# Editing a nanobody against the lipoyl-binding domain-containing protein of *Rhodoblastus sphagnicola*

Target sequence: MAGAGDEVAPLAGSVQSVDVTLGQAVKAGDKIVTIEAMKMKTEVHAHGEGKVVAIAVKAGDSVDTGAVLLTLA

Starting nanobody, the first parent: QVQLVESGGGLVQAGGSLRLSCAASGYTSSIAAMGWFRQAPGKEREGVAAMSLIYDFRLYADSVKGRFTISRDKGKNTVYLQMDSLKPEDTATYYCAAIPLGYSREEDDQWGQGTQVTVSS

Computed backbone of the complex, before any changes:
């Protein structure tokens, strides 16, 4: 499932919030998703840049390490 | 057999330092992350620090940021917790935990027996 433009979960955990919307322009380093992992909240920041073309998760979802959170193009 | 072995705990004065280590063995799949929890008597277990063994990613509880550093040995399932500027509120039993990649949970706890850290004033 992971491919070019995909941003992935670095740790298994639960999605606390999706901090961007479809169509939003994103730069490397921007906060995109907040997760709770190992009982600690952490921000996931974009590694790439582009517009958000897909969001694969929502608040309350469980994700494994490497799960696609959203895609930039 | 899955095993997590913690070491490095002890008694230390406030302001002091300790280095904890945890070695994981017996896992049949790749370990995705390792980390540390702690629990003081009468309190809920809380996360302290964790790192991905697959991505270059580390996280810390707010109460320990800037004082604790998690690290690993390359190519091994061993992590360390460097604990500096220790405070009496850091007193707890510290447990290591490991999360296998793709693990399907049945609500088990993959932890060691813990190592006691006591910080005196």
């Amino acid at each position: 499932m992971a491919g070019a433009g995909d941003e992935v979960a670095p740790l298994a955990g639960s999605v606390q919030s999706v901090d961007v919307t479809l169509g939003q322009a994103v730069k490397a380093g921007d906060k995109i998703v907040t997760i709770e992992a190992m009982k600690m909240k952490t921000e996931v920041h974009a590694h790439g840049e582009g517009k958000v073309v897909a969001i694969a998760v929502k608040a309350g979802d469980s994700v494994d390490t490497g799960a696609v959170l959203l895609t930039l193009a | 057999q899955v095993q997590l072995v913690e070491s490095g705990g002890g008694l230390v004065q406030a302001g002091g330092s300790l280095r904890l280590s945890c070695a994981a063995s017996g896992y049949t799949s790749s370990i995705a992350a390792m980390g540390w929890f702690r629990q003081a008597p009468g309190k809920e277990r809380e996360g302290v620090a964790a790192m991905s063994l697959i991505y270059d990613f580390r996280l810390y509880a707010d109460s320990v940021k800037g004082r604790f550093t998690i690290s690993r040995d390359k190519g091994k399932n061993t992590v360390y917790l460097q604990m500096d500027s220790l405070k009496p509120e850091d007193t707890a039993t510290y447990y290591c935990a490991a999360i296998p990649l793709g693990y399907s949970r049945e609500e088990d706890d993959q932890w060691g027996q813990g190592t006691q850290v006591t910080v005196s004033s």

The structures here are computed, and the effect of each edit is inferred from how favorably a structure prediction model rates the resulting interface; nothing is measured, and whether any design really binds is unknown. Nanobody residues are numbered sequentially along the chain, and "the parent" is always the best design so far.

## Step 1: A33->I/I99->L

Two hydrophobic positions on the nanobody change. A33, in CDR1, only grazes the target's L11, while I99, in CDR3, lies against the target's M38. The edits enlarge the first side chain and reshape the second.

The pair is predicted to be deleterious, so the parent stays. The model finds no placement it trusts for the variant, which leaves no new contacts to read. Both residues remain hydrophobic, so polarity is not the issue; the extra bulk at 33 may be hard to fit, but the two edits are not separated.

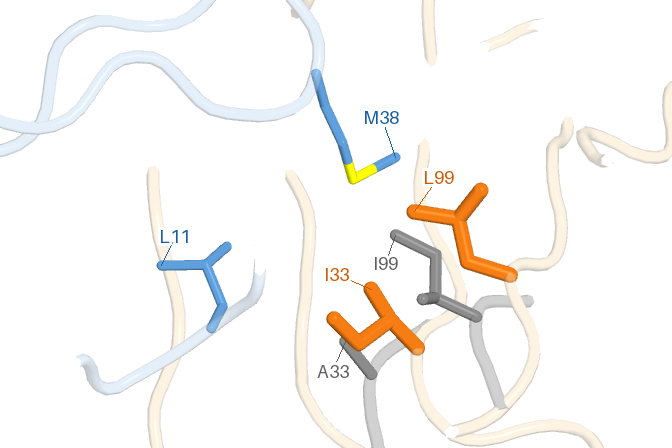
A33->I/I99->L near target residues L11 and M38, with the old side chains in gray, the new ones in orange and the target in blue. Throughout, dashed lines are the polar contacts of just the one model drawn; the text counts only contacts that most of the models share.

## Step 2: G35->S/I99->P

G35, at the end of CDR1, has no side chain and just brushes the target's M38. I99 again starts from its contact with the same methionine. Serine adds a small polar group at 35, and proline puts a rigid ring at 99.

The predicted effect is negative, and the parent is unchanged. Once more the variant has no dependable modelled position on the target. Proline restricts the backbone, which may disturb CDR3, though the serine could equally contribute.

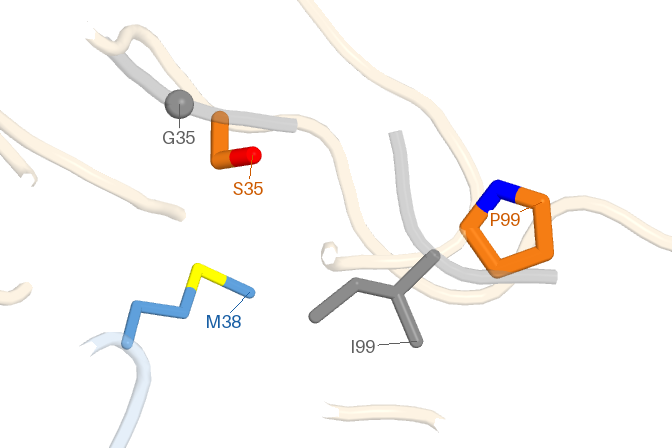
G35->S/I99->P beside target residue M38.

## Step 3: S52->Y/I99->L

S52, in CDR2, uses its side chain to hydrogen-bond to the backbone of the target's P10. Here it becomes a large aromatic tyrosine, while I99, resting on M38, becomes leucine.

This is predicted to be strongly deleterious, and the parent holds. The model cannot place the variant reliably, so the fate of the P10 hydrogen bond is unknown. A likely reason is size: tyrosine is far larger than serine and may not fit the same space. The leucine at 99 may also play a part.

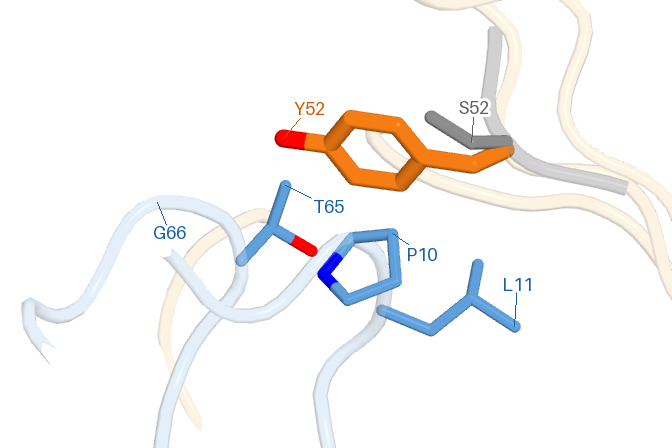
S52->Y, laid onto the earlier design's pose, near target residues P10, L11, T65 and G66.

## Step 4: S52->K/L59->E

S52 is edited again, this time to a long, positively charged lysine. L59, also in CDR2, covers the target's L11, M40 and T42, and becomes a negatively charged glutamate.

A large negative effect is predicted, and neither edit is kept. No trustworthy arrangement emerges for the variant. Glutamate probably suits this site poorly, because a charge replaces a hydrophobic side chain facing leucine and methionine. How much of the loss belongs to lysine cannot be told.

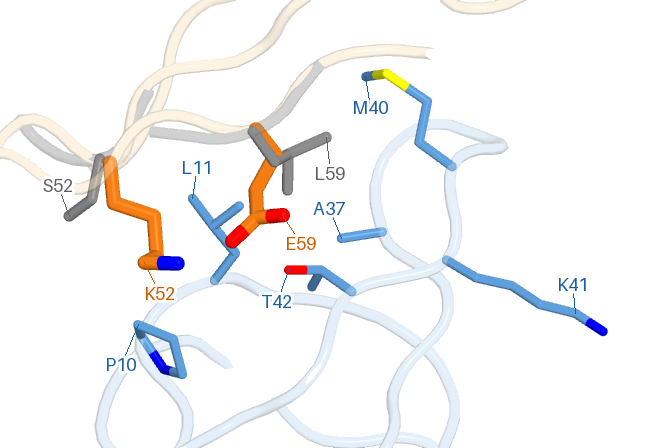
S52->K/L59->E, laid onto the earlier design's pose, near target residues P10, L11, A37, M40, K41 and T42.

## Step 5: M34->F/I99->Y

Both edits bring in aromatic rings. M34, in CDR1, makes slight contact with the target's M38, and I99 sits squarely against that residue.

The pair is predicted to be neutral, so the parent is retained. F34 still makes only slight contact with M38, and Y99 still rests on it. That fits the result: methionine accepts aromatic neighbors as readily as aliphatic ones, and the swap neither adds nor removes a contact at the edited positions.

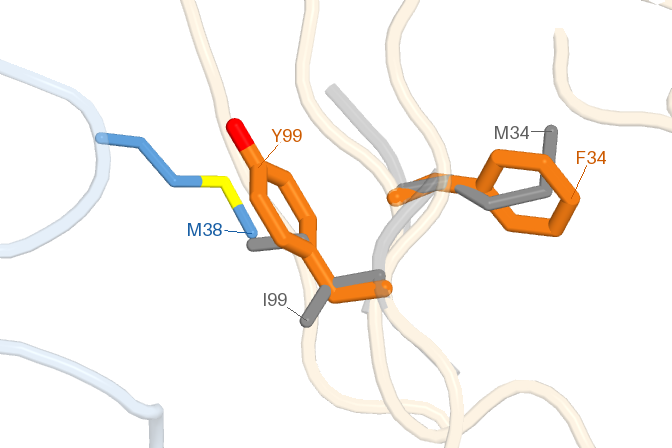
M34->F/I99->Y around target residue M38.

## Step 6: I99->Q/D109->Y

In CDR3, I99 gives up its hydrophobic side chain for a polar glutamine. D109, in the same loop, has no steady contact with the target and becomes tyrosine.

The predicted effect is strongly positive, and both edits carry forward. Q99 now hydrogen-bonds through its side chain to the backbone of the target's A12 and rests on that residue, while Y109 takes up the contact with M38. Nearby, A33 gains L11, the backbone of R45 hydrogen-bonds to the target's K39, and E106 forms a salt bridge with K39; L59 lets go of L11. It seems that tyrosine supplies the hydrophobic contact with M38 while glutamine adds a polar one, but the edits are not tested apart.

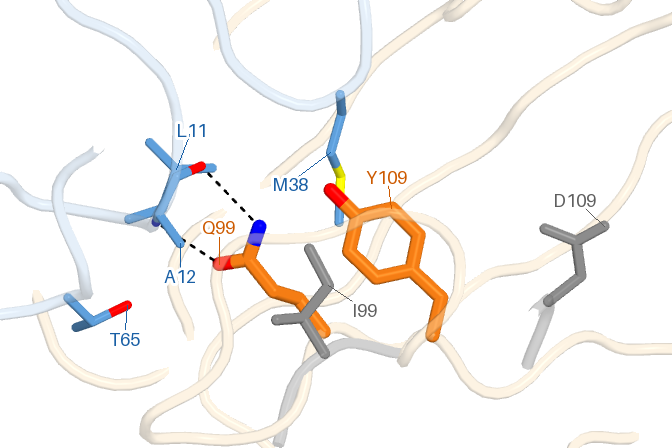
I99->Q/D109->Y near target residues L11, A12, M38 and T65.

## Step 7: L59->M/Q99->Y

In the new parent, L59 touches the target's M40 and T42, and Q99 has its hydrogen bond to A12. The edits put a flexible methionine at 59 and a tyrosine at 99.

The pair is predicted to be strongly deleterious, and the parent stands. M59 actually reaches more of the target, adding L11 and A37 to M40 and T42. Y99 stays against A12 and gains M38, but its hydrogen bond to the A12 backbone is gone, and A33 loses L11. E106 also comes to lie along K39. The missing hydrogen bond is a plausible cost, and extra hydrophobic contact does not make up for it.

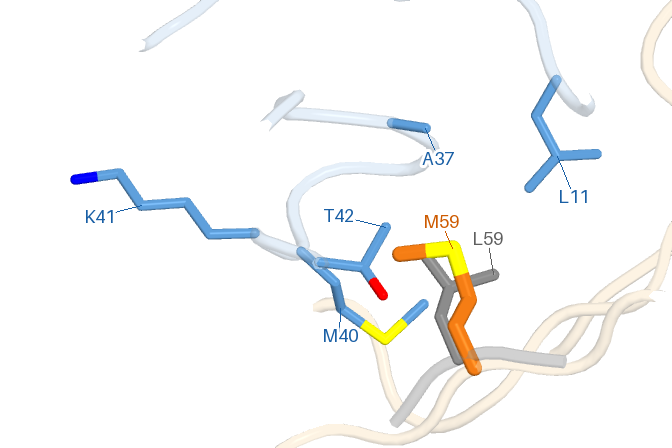
L59->M near target residues L11, A37, M40, K41 and T42.

## Step 8: F57->H/S104->G

F57, in CDR2, covers the target's P10, L11 and T42 with its hydrophobic ring and becomes histidine. S104, in CDR3, skims A12, S62, V63 and D64 and becomes glycine, losing its side chain.

The edits are predicted to be beneficial, and both join the parent. H57 keeps its contact with P10, leaves L11 and hydrogen-bonds to T42. G104 grazes only A12. S52 now also rests on P10, and L59 touches A37. Histidine probably suits this spot because it keeps a ring for the proline while offering a polar partner to the threonine; the share due to glycine is unknown.

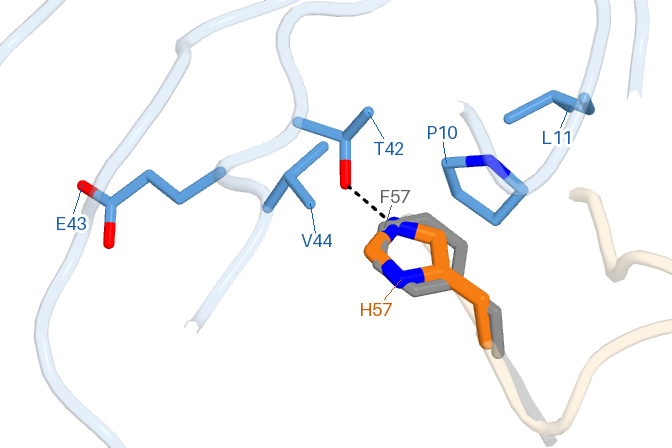
F57->H near target residues P10, L11, T42, E43 and V44.

## Step 9: H57->N/Y109->H

H57, with its P10 contact and T42 hydrogen bond, is cut back to asparagine. Y109, lying on M38, becomes the smaller, more polar histidine.

A strongly negative effect is predicted, leaving the parent as it was. N57 still touches P10 but no longer hydrogen-bonds to T42, and H109 remains on M38. L59 trades A37 for L11, and E106 gains contact along K39, while A61 loses M40 and L101 loses T65. The lost hydrogen bond at 57 is one likely contributor, with the change at 109 a possible second.

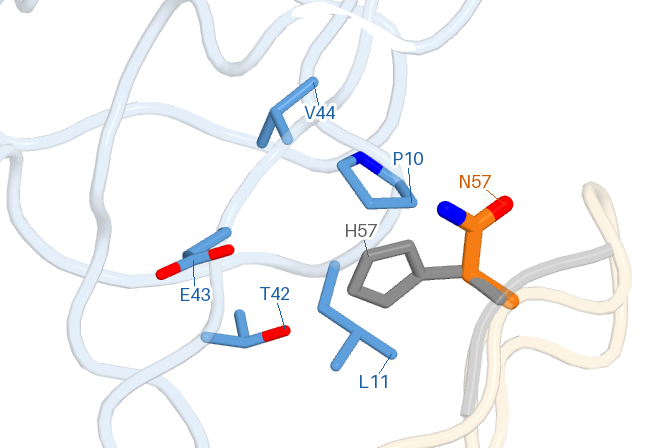
H57->N near target residues P10, L11, T42, E43 and V44.

## Step 10: A50->M/H57->N

Asparagine returns at 57, now paired with an edit to A50. That small CDR2 residue sits against the target's M38 and becomes a long methionine.

The prediction is again strongly deleterious, and the parent does not change. M50 contacts M40 instead of M38, and N57 keeps P10 without the hydrogen bond to T42. F37 loses K39, I54 loses T65, and L59 exchanges A37 for L11. The longer side chain at 50 may displace its surroundings, adding to whatever asparagine costs.

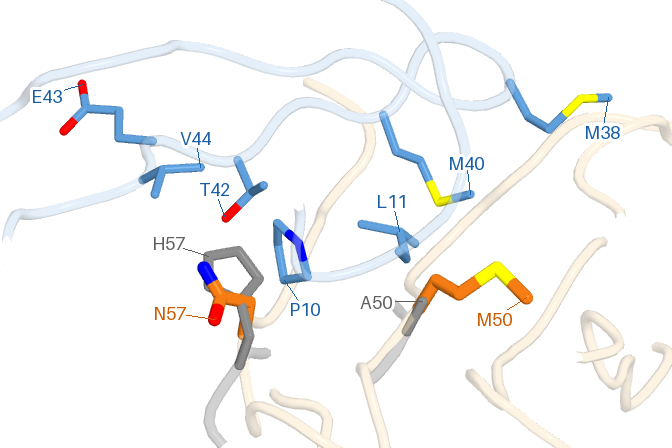
A50->M/H57->N near target residues P10, L11, M38, M40, T42, E43 and V44.

## Step 11: A33->P/L59->I

A33 now lies against the target's L11, and L59 against A37, M40 and T42. Proline replaces the first, and isoleucine, as hydrophobic as leucine but differently branched, replaces the second.

Predicted to be strongly deleterious, the pair is dropped. The edited positions hold most of their contacts: P33 stays on L11, and I59 keeps M40 and T42 while swapping A37 for L11. Q99 even gains M38. The visible loss is at the target's T65, which A32, I54 and L101 all stop touching. Proline's rigidity may shift CDR1, but this remains a guess.

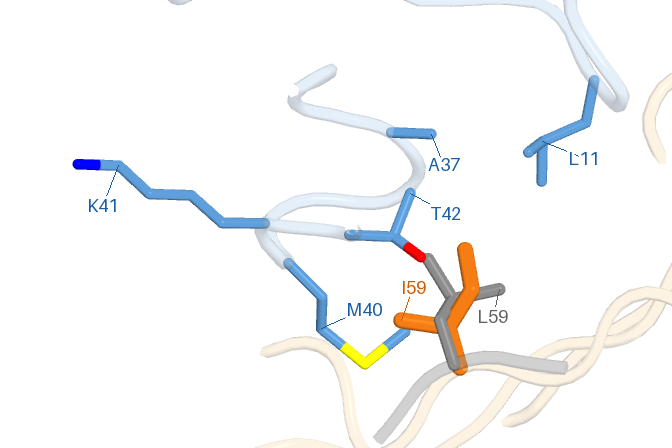
L59->I near target residues L11, A37, M40, K41 and T42.

## Step 12: D56->P/P100->L

Neither position has a steady contact with the target. D56, in CDR2, exchanges an acidic side chain for proline; P100, in CDR3, exchanges proline for the more flexible leucine.

The predicted effect is positive, and the parent takes on both edits. P56 and L100 still make no steady contact of their own. Elsewhere, Q99 adds M38 to its A12 contacts, and L59 releases A37. These small shifts do not clearly explain the gain; an indirect effect on loop shape is possible.

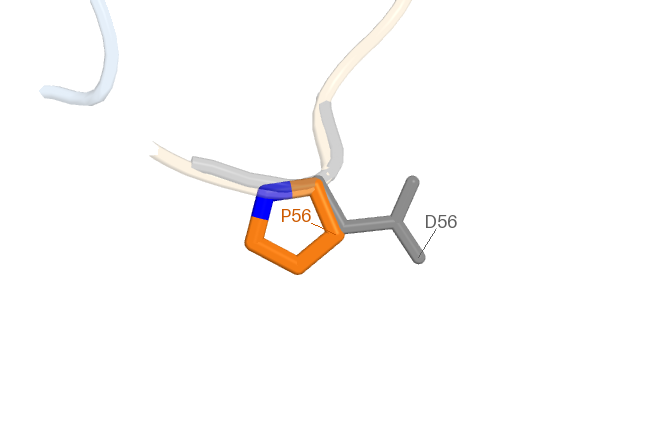
D56->P, with no target residue close enough to be drawn.

## Step 13: A32->S/L59->N

A32, in CDR1, rests on the target's T65, and L59 on M40 and T42. Both become polar.

The pair is predicted to be deleterious, so the parent remains. On paper the new side chains do well: S32 hydrogen-bonds to T65 while still touching it, and N59 hydrogen-bonds to T42 and to the backbone of K41. Y109 also gains a hydrogen bond to the backbone of M38. Yet N59 no longer touches M40, A61 loses it too, and H57 keeps T42 only as a contact, without the hydrogen bond. Losing hydrophobic cover over M40 may outweigh the added polar contacts.

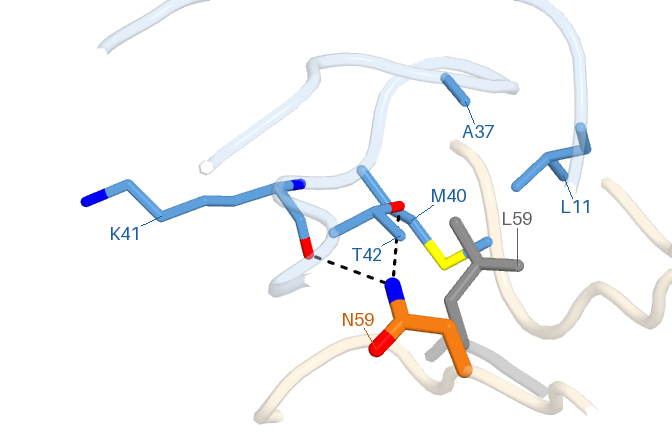
L59->N near target residues L11, A37, M40, K41 and T42.

## Step 14: A50->Y/A97->I

Two small alanines grow. A50 sits on the target's M38, and A97, in CDR3, barely reaches the same residue.

A large negative effect is predicted, and the parent is kept. Y50 spreads over L11, A37 and M38, and I97 now rests firmly on M38. Their neighbors move, however: S52 shifts its contact from P10 to L11, H57 gains L11, A33 loses L11, and F37 loses K39. The added bulk probably crowds a region that was already well filled.

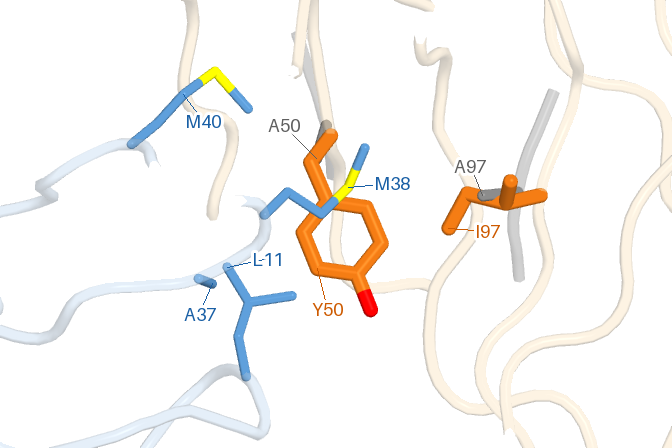
A50->Y/A97->I near target residues L11, A37, M38 and M40.

## Step 15: A32->V/A33->P

Adjacent CDR1 residues change together. A32 touches the target's T65 and becomes the bulkier valine; A33 touches L11 and becomes proline.

The edits are predicted to be strongly deleterious, and the parent is unaltered. V32 keeps T65, and P33 keeps L11 and adds M38. The losses lie elsewhere: S52 no longer rests on P10, I54 leaves T65, and Q99 leaves M38, although L59 gains L11. Greater bulk and rigidity in CDR1 may disturb the neighboring loops.

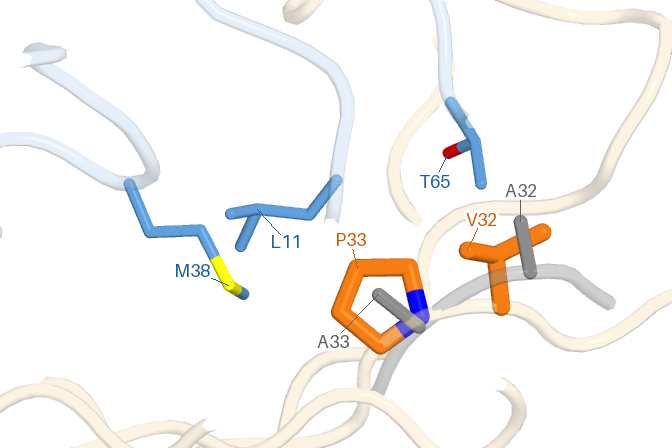
A32->V/A33->P near target residues L11, M38 and T65.

## Step 16: S52->R/E106->N

S52 both hydrogen-bonds to the P10 backbone and rests on P10; it becomes a long, positively charged arginine. E106, in CDR3, makes a salt bridge with the target's K39 and becomes a neutral asparagine.

The predicted effect is strongly negative, and neither edit is adopted. The variant has no modelled pose worth interpreting. Asparagine cannot form the salt bridge with K39, and arginine is much larger than the serine it replaces, so either edit could be responsible.

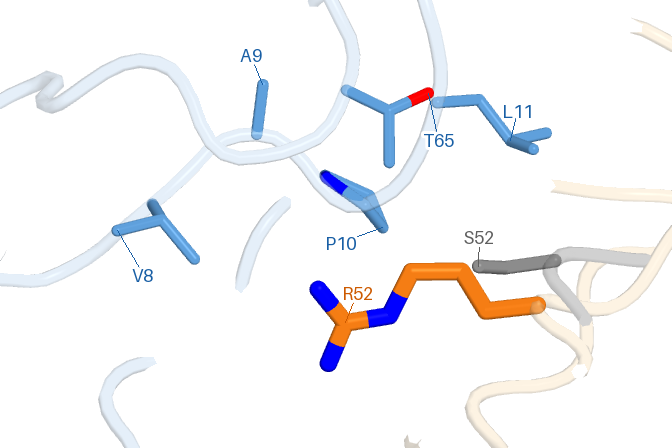
S52->R near target residues V8, A9, P10, L11 and T65.

## The best design

The parent after step 12 remains the best, and is predicted to be far better than the start. It carries I99->Q, D109->Y, F57->H, S104->G, D56->P and P100->L.

Final nanobody: QVQLVESGGGLVQAGGSLRLSCAASGYTSSIAAMGWFRQAPGKEREGVAAMSLIYPHRLYADSVKGRFTISRDKGKNTVYLQMDSLKPEDTATYYCAAQLLGYGREEDYQWGQGTQVTVSS

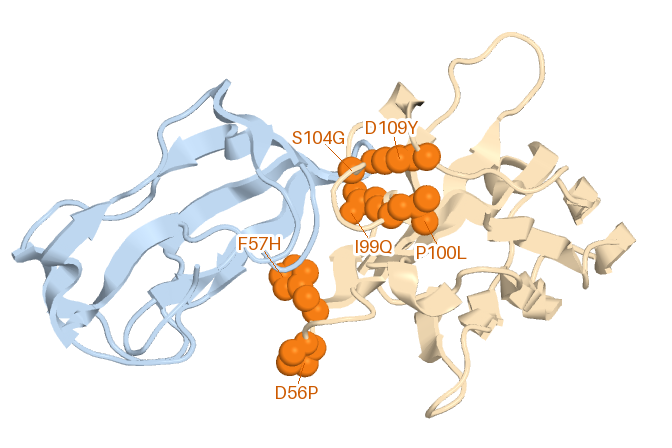
The whole final complex, with the target in pale blue, the nanobody in pale orange and the side chains that differ from the start as orange spheres.

## What this target wants from a binder

The predictions favor a hydrophobic core with polar contacts around it. On the target, M38 and M40 form much of that core. Y109, A50 and F37 meet M38, and L59 covers M40 and T42. Leucine looks best at 59: glutamate, methionine, isoleucine and asparagine all fare worse, though always alongside another edit.

Around the core, specific polar groups seem to matter. Position 99 favors glutamine, which reaches the A12 backbone, and position 57 favors histidine, which pairs with T42; asparagine at 57 does badly in both its trials. A negative charge at 106 suits the target's K39.

Small residues appear to be needed at 32, 33, 50 and 52. Larger replacements lose at each, and so does serine at 32, though every one was tested in a pair. S52 is the clearest case, as tyrosine, lysine and arginine all do much worse where serine hydrogen-bonds to the P10 backbone.

What to avoid, then, is bulk in these tight places, charge against the methionines, and the assumption that more contacts mean a better design. Several variants gain contacts and are still predicted to be worse, while D56->P/P100->L helps without touching the target at all.